A nanobody against a bacterial oxidoreductase

The surface this nanobody covers is mostly loops, edged by stretches of helix. It offers exposed arginines, a glutamate and glycines that leave the backbone accessible, and it belongs to an oxidoreductase from a Gammaproteobacteria bacterium.

Here is the target: MRLITTVNGYPERQEIDSIWSGYDEPLRLDDEAPRSKAASSLQIEADALPDAFQPHLETTRLILLHLPVFTDGRPYSLAAMLRQHYRYGGEIRIFGDVRAAQLDHLHRCGINSFVLKEDQDAASALDQIGYFSKWYQPNISA

And here is the starting nanobody: DVQLQASGGGSVQAGGSLRLSCVASQNLLSTVGRGWYRQVPGSQRERVALIFLDETEYAGSVEGRFTISRDNAKNSIYLQMNNLKPEDSAVYYCRAFFWNEYWGQGTQVTVSS

This is the structural model for those sequences.
Amino acid sequence: MRLITTVNGYPERQEIDSIWSGYDEPLRLDDEAPRSKAASSLQIEADALPDAFQPHLETTRLILLHLPVFTDGRPYSLAAMLRQHYRYGGEIRIFGDVRAAQLDHLHRCGINSFVLKEDQDAASALDQIGYFSKWYQPNISA
Amino acid sequence: DVQLQASGGGSVQAGGSLRLSCVASQNLLSTVGRGWYRQVPGSQRERVALIFLDETEYAGSVEGRFTISRDNAKNSIYLQMNNLKPEDSAVYYCRAFFWNEYWGQGTQVTVSS
């Protein structure tokens, strides 16, 4: 799988073995009886409600958003809500039907990590994001 | 939006200590990165210290002398500056960053030899 990140203030590409590469296996909020433990990684589906994910925002280093189909706008809205309303500062990573042509729009909504769909051209994806200012989000984690 | 108020600057002799404080106008998550930067007139701001969750990072020139900390109950971060040197003289700014960035107005630190 190919991961593109802007966590360091510029686009980086790497090969990964799991969608949560670099983090622990995520807590999925659609479990019937979610545990009260703080989660360091969280997976949110497109229909997630704020009451379910809000308690985890204090401690979660990674939020995984699922894009079921490239035309689904809900993950864009979730990312924007996380950044603008909740001011979440961790990594937001999107996976699923993630296509190179949409990376710039996904990034403008607050997503800074992208697991490309298997058939996407990573070089084209890097061109979509472009260069970001050095004053964008500094890399603290590792 | 988010406003940051920095304080605690002043004049001190070399070898002395100061503690800077930066209070936010609202509660910020521990997943909002925060830090201290400093600037001498005519130069770019340089990063001094960062805090994110339980992780900290320091510029090499201050490591071992400066300590950043966070108190979420007071919506505040601090910079404890020990063994101050004349080259530490600058305006110190606090910053909060998550997607957008916010800066305090700065507080002057002057270290005389």

Every verdict on binding rests on the interface of a predicted structure, so structures and outcomes alike are computed rather than measured. Numbering runs sequentially along each chain, without an antibody scheme. Substitutions are always in the binder, and each variant is built on and compared with the working design, the best so far.

We begin with p.Leu29Pro/p.Leu53Ile, which ranks worse than the start. Leu29 in CDR1 originally rests against target Leu57 and Glu58, and Leu53 in CDR2 against target Thr59 and Arg61. The variant cannot be placed reliably, so we cannot tell which change is responsible.

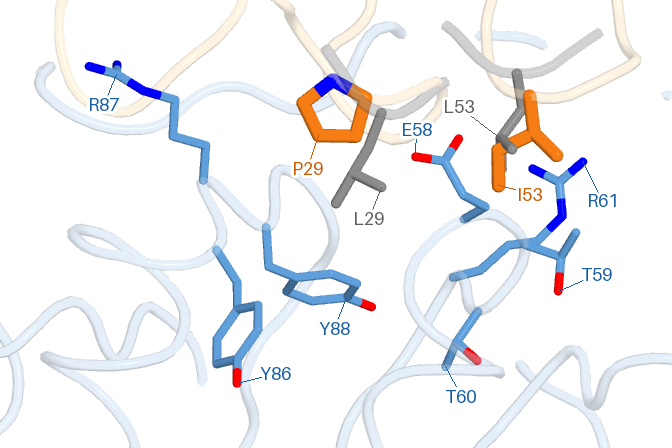
Here p.Leu29Pro/p.Leu53Ile appears near target Glu58, Arg61 and Arg87, with old side chains gray, new ones orange and target residues blue. Here and below, any dashes link polar atoms that lie close in one sampled model; a bond that most other predictions lack is treated as absent in the text.

The variant p.Val32Ile/p.Phe52Ser/p.Leu53Ala is a far poorer predicted binder. Before the change, Val32 touches target Arg87, Phe52 covers target Gly90, and Leu53 meets target Thr59 and Arg61. No dependable pose emerges. Shrinking two neighboring hydrophobic side chains may strip away CDR2 packing, though the larger isoleucine could also contribute.

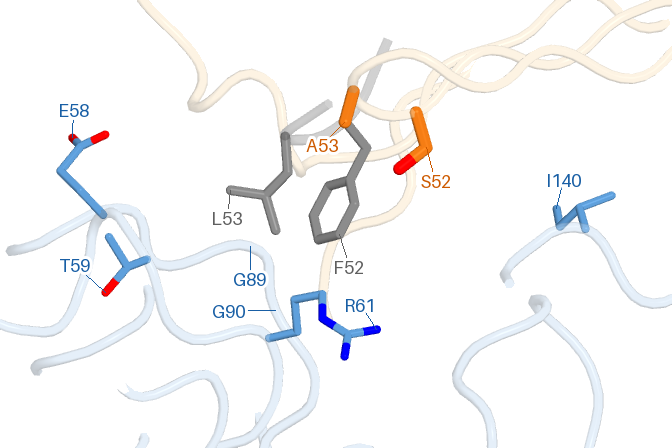
The p.Phe52Ser/p.Leu53Ala substitutions, with target Thr59, Arg61 and Gly90.

On its own, p.Ser30Lys is computed to be strongly unfavorable. The serine hydrogen-bonds to target Glu58 through both backbone and side chain. Lysine might seem a natural partner for glutamate, yet the binding geometry becomes uncertain, suggesting that a short hydroxyl fits here better than a long, charged chain.

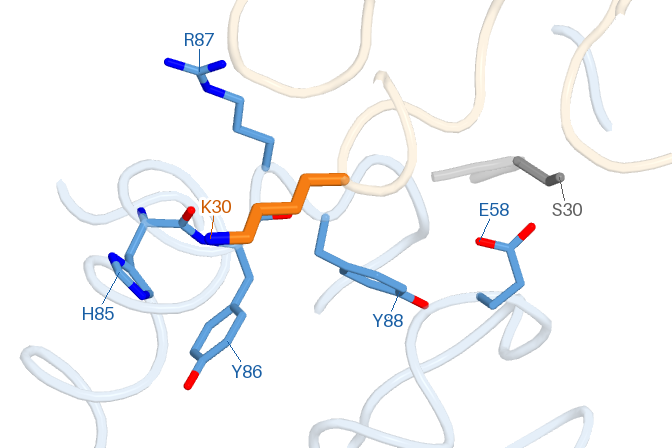
The p.Ser30Lys variant laid onto the earlier pose, near target Glu58 and Arg87.

With p.Leu50Lys, we get a better predicted binder. Leu50 in CDR2 only grazes target Ile140, and the lysine just reaches target Ala142. The pose shifts, however, and binder Thr31 gains packing against target Glu58, so the benefit may be indirect. This becomes the working design.

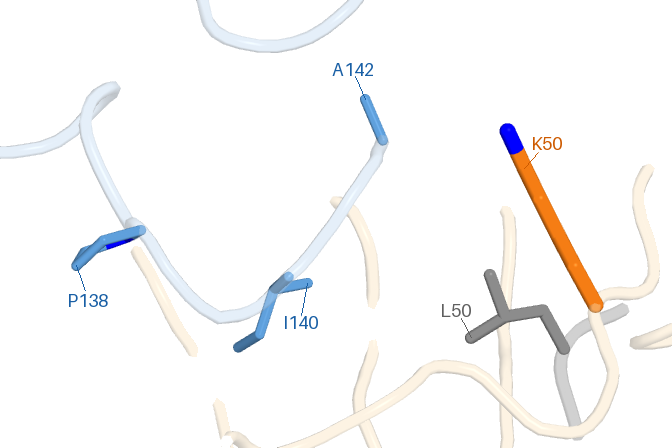
The p.Leu50Lys substitution, with target Pro138, Ile140 and Ala142.

Next, p.Leu29Pro alone is expected to reduce affinity. Position 29 leaves target Leu57 and Glu58 for Arg87. Binder Thr31 trades its hydrogen bond to the target's Leu57 backbone for one to Gly89, and binder Ser30 loses its bonds to target Glu58. That loss plausibly outweighs the new contacts.

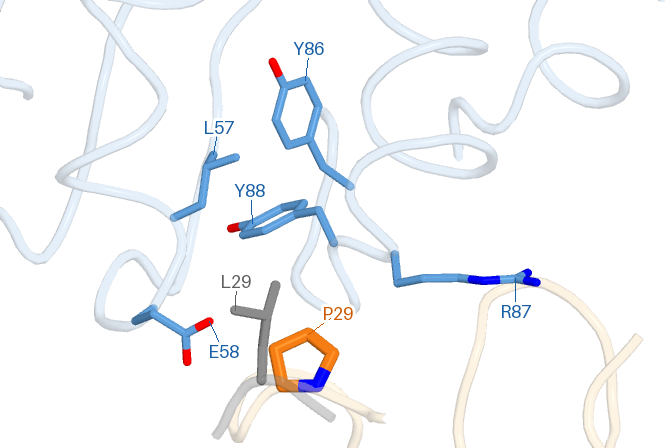
The p.Leu29Pro substitution, with target Leu57, Glu58 and Arg87.

The pair p.Leu29Ser/p.Glu101Asp ranks far worse. Serine has little hydrophobic surface to replace the leucine against target Leu57 and Glu58, while aspartate shortens a CDR3 side chain that only brushes target Gln137. Lost packing is a reasonable guess, but there is no trustworthy pose to check it against.

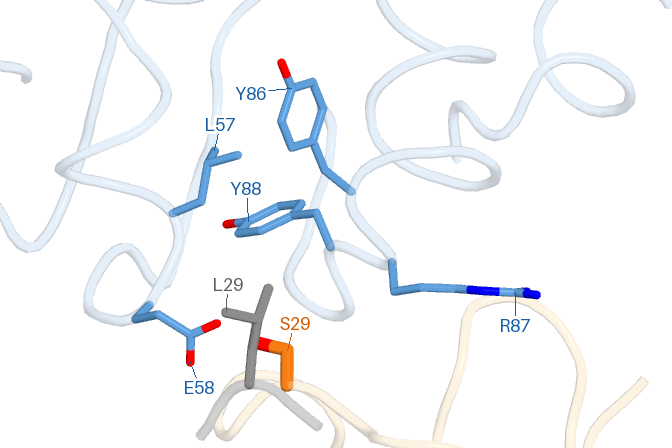
The p.Leu29Ser substitution, with target Leu57 and Glu58.

In CDR3, p.Arg95Leu/p.Phe97Tyr/p.Phe98Arg is predicted to bind much more weakly. Arg95 and Phe97 make only glancing contact with target Ile140 and Gly89, respectively, but Phe98 lies against target Arg87. Putting an arginine there could cause repulsion, although the pose is unresolved and the three effects cannot be separated.

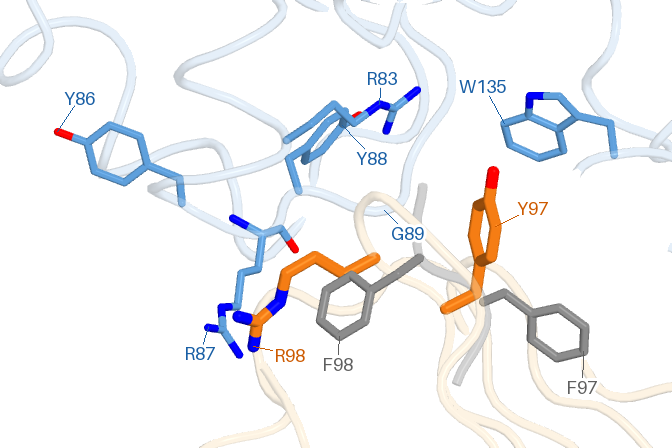
The p.Phe97Tyr/p.Phe98Arg substitutions laid onto the earlier pose, near target Arg83, Arg87 and Gly89.

Combining p.Gln26Arg/p.Leu29Pro gives a far poorer predicted binder. Gln26 hydrogen-bonds to target Arg87, whereas the arginine presses a like charge against it. Proline again moves to target Arg87, and binder Ser30 again loses its bonds to target Glu58. Since proline alone costs less, repulsion probably adds to the damage.

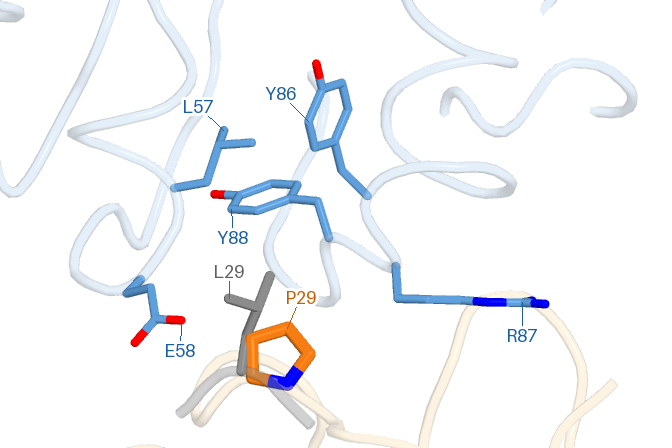
The p.Leu29Pro substitution in this pair, with target Glu58 and Arg87.

Now p.Gln26Asp/p.Thr31Leu/p.Arg95Leu is computed to be highly unfavorable. It alters the glutamine bonded to target Arg87, the arginine near target Ile140, and a closely engaged threonine. That residue, Thr31, nestles against target Glu58, Thr59 and Tyr88 and bonds to the backbone at Leu57, Gly89 and Gly90. Leucine is bulkier and lacks the hydroxyl, which may help explain why no convincing pose appears.

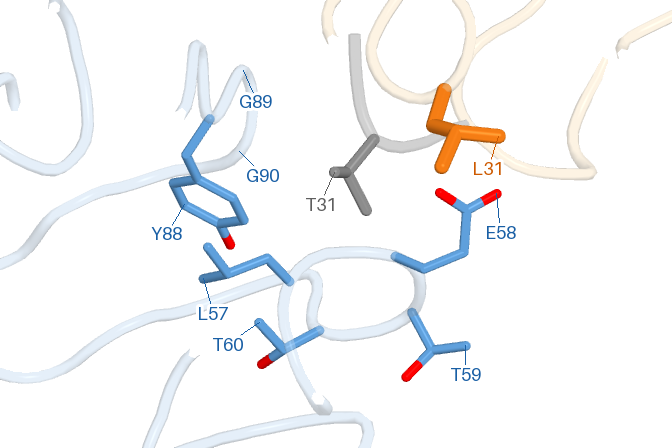
The p.Thr31Leu substitution laid onto the earlier pose, among target Leu57, Tyr88 and Gly89.

We also expect sharply reduced affinity from p.Gln26Tyr/p.Trp99Phe/p.Glu101Gly. Tyrosine touches target Arg87 without the glutamine's hydrogen bond. Phenylalanine keeps the tryptophan's target partners, Arg83, His107, Gly110 and Asn112, and adds Trp135, while glycine gives up a faint contact with target Gln137. Binder Thr31 loses its backbone bond to target Gly89. Extra packing apparently cannot replace the lost hydrogen bonds or the larger ring.

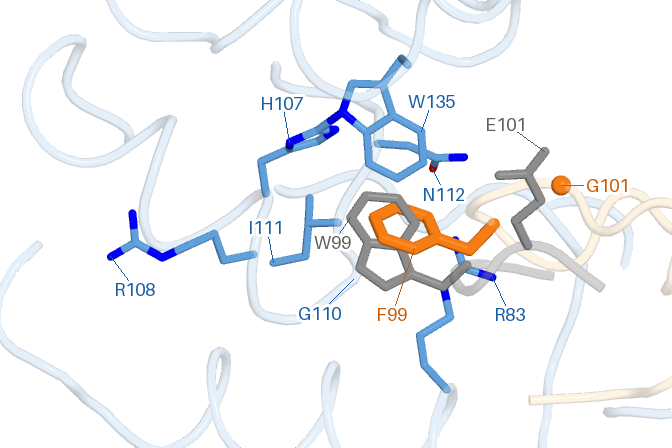
The p.Trp99Phe/p.Glu101Gly substitutions, with target Arg83, His107 and Trp135.

The variant p.Glu55Arg/p.Arg95His/p.Phe97Trp ranks far worse. Glu55 forms a salt bridge with target Arg61, while the other two positions hardly meet the target. Reversing that charge is the obvious suspect, though the variant has no reliable placement to support the idea.

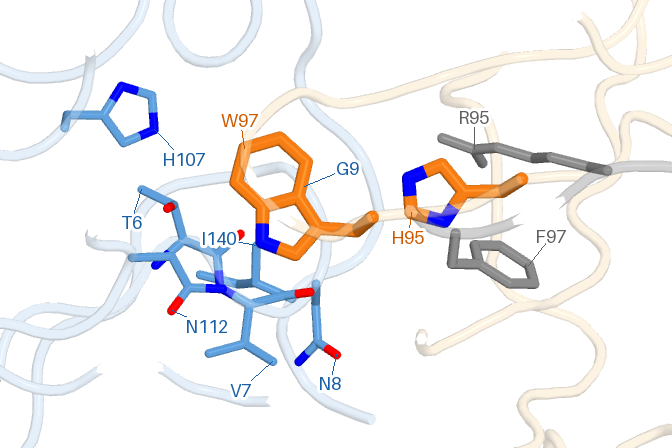
The p.Arg95His/p.Phe97Trp substitutions, with target His107, Asn112 and Ile140.

For p.Ser30Thr/p.Phe52Arg, the prediction is much weaker binding, with no settled pose. Threonine keeps the hydroxyl that serine offers target Glu58 but adds a methyl branch, and arginine brings positive charge to the loop facing target Arg61. Either crowding or repulsion could be responsible.

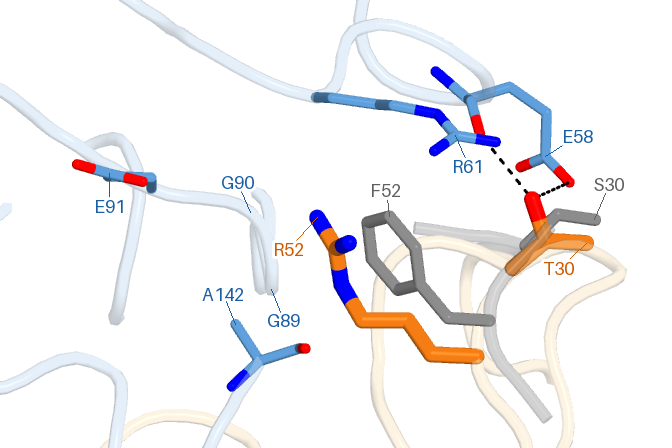
The p.Ser30Thr/p.Phe52Arg substitutions, with target Glu58, Arg61 and Gly90.

The pair p.Leu53Ile/p.Phe97Lys is expected to enhance affinity. Isoleucine keeps the leucine's packing against target Thr59 and Arg61, and lysine gives up a marginal touch on target Gly89. Elsewhere, binder Ser30 gains packing with target Glu58, and binder Phe98 with target Arg83. These contacts do not reveal which substitution helps. Both enter the working design.

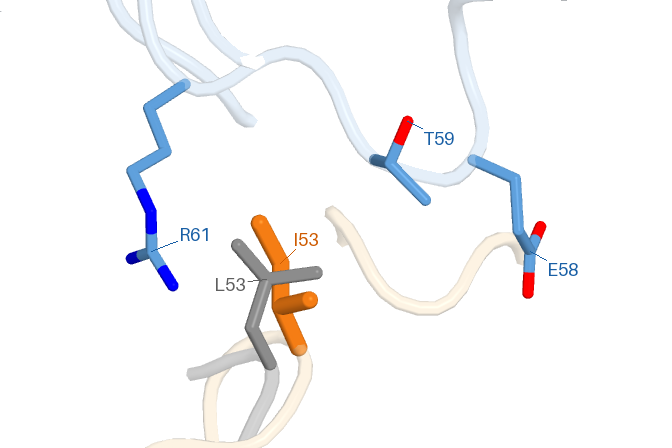
The p.Leu53Ile substitution, with target Thr59 and Arg61.

Then p.Leu29Pro/p.Gly33Glu/p.Phe98Gly is predicted to bind more tightly. Proline again exchanges target Leu57 and Glu58 for Arg87, and binder Thr31 switches its bond from target Leu57 to Gly89. Glu33 finds no lasting target partner. Gly98 gives up the phenylalanine's contacts with target Arg83 and Arg87, while binder Tyr37 gains packing against target Ile140. This time binder Ser30 keeps its hydrogen bonds to target Glu58, which may be why proline is tolerated here. All three substitutions carry forward, with none individually credited.

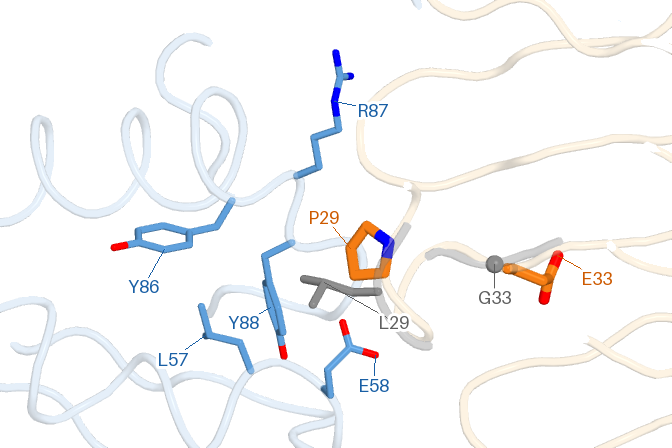
The p.Leu29Pro/p.Gly33Glu substitutions, with target Leu57, Glu58 and Arg87.

Back in CDR2, p.Asp54Tyr/p.Glu55Ser is a far poorer predicted binder. Both acids form salt bridges with target Arg61 in the working design. With neutral replacements the complex cannot be modelled confidently, consistent with this charge pairing anchoring the loop.

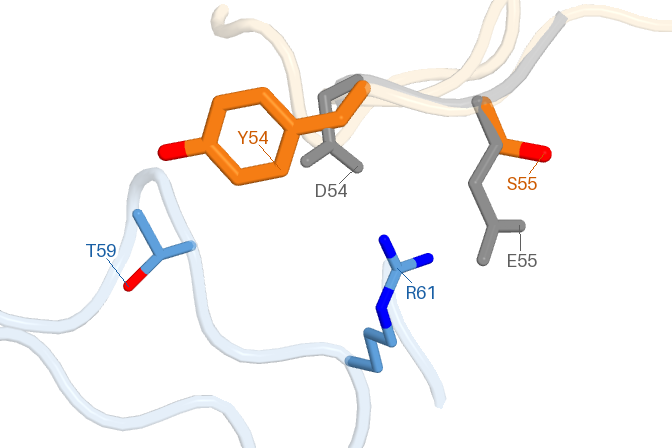
The p.Asp54Tyr/p.Glu55Ser variant laid onto the earlier pose, near target Thr59 and Arg61.

The single substitution p.Trp99Tyr is computed to be unfavorable. Tyrosine still meets target Arg83, Gly110 and Asn112, but replaces packing against His107 with a hydrogen bond to its backbone. The broad indole ring seems to be worth more here than that added bond.

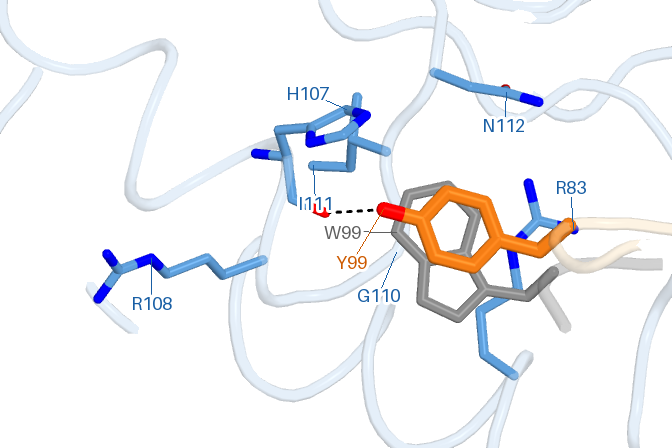
The p.Trp99Tyr substitution, with target Arg83, His107, Gly110 and Asn112.

With p.Phe52Gly, the design ranks worse. The phenylalanine now leans on target Arg61, and glycine makes no stable contact. The pose shifts, adding packing at target Arg87 but costing binder Ser30 its backbone bond to target Glu58. Binder Tyr37 also loses its packing with target Ile140, and binder Arg45 its backbone bond to target Ser141. The ring may therefore help orient the whole nanobody, and it stays.

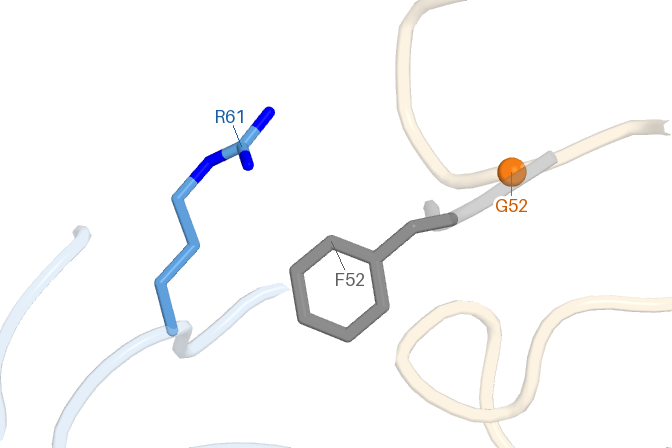
The p.Phe52Gly substitution, with target Arg61.

The best design overall carries p.Leu29Pro/p.Gly33Glu/p.Leu50Lys/p.Leu53Ile/p.Phe97Lys/p.Phe98Gly. It ranks far better than the start, and its interface is predicted with confidence.

Here is its sequence: DVQLQASGGGSVQAGGSLRLSCVASQNLPSTVERGWYRQVPGSQRERVAKIFIDETEYAGSVEGRFTISRDNAKNSIYLQMNNLKPEDSAVYYCRAKGWNEYWGQGTQVTVSS

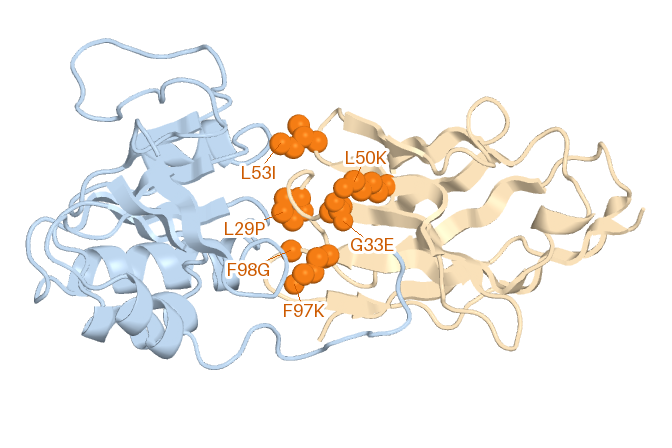
The whole final complex, with the target pale blue, the binder pale orange and side chains that differ from the start as orange spheres.

So what does this target want? Around target Arg61, the predictions favor acids at binder positions 54 and 55, supported by hydrophobic packing from Phe52 and Ile53. Target Glu58 pairs with the binder's small Ser30, and the target backbone at Gly89 with binder Thr31. Target Arg87 takes a salt bridge from binder Asp1 and a hydrogen bond from Gln26, while the patch around target His107 favors the large ring of binder Trp99. The binder's framework residues Tyr37, Gln44, Arg45 and Trp103 hold the target's tail from Asn139 to Ser141.

The predictions discourage positive charges facing the target's arginines, extra bulk at binder positions 30 and 31, and smaller side chains at 52 and 99, although several of these lessons come from combined substitutions. They favor Lys50 despite its slight contact, and accept Pro29 only in a combination that preserves the hydrogen bonds from binder Ser30 to target Glu58.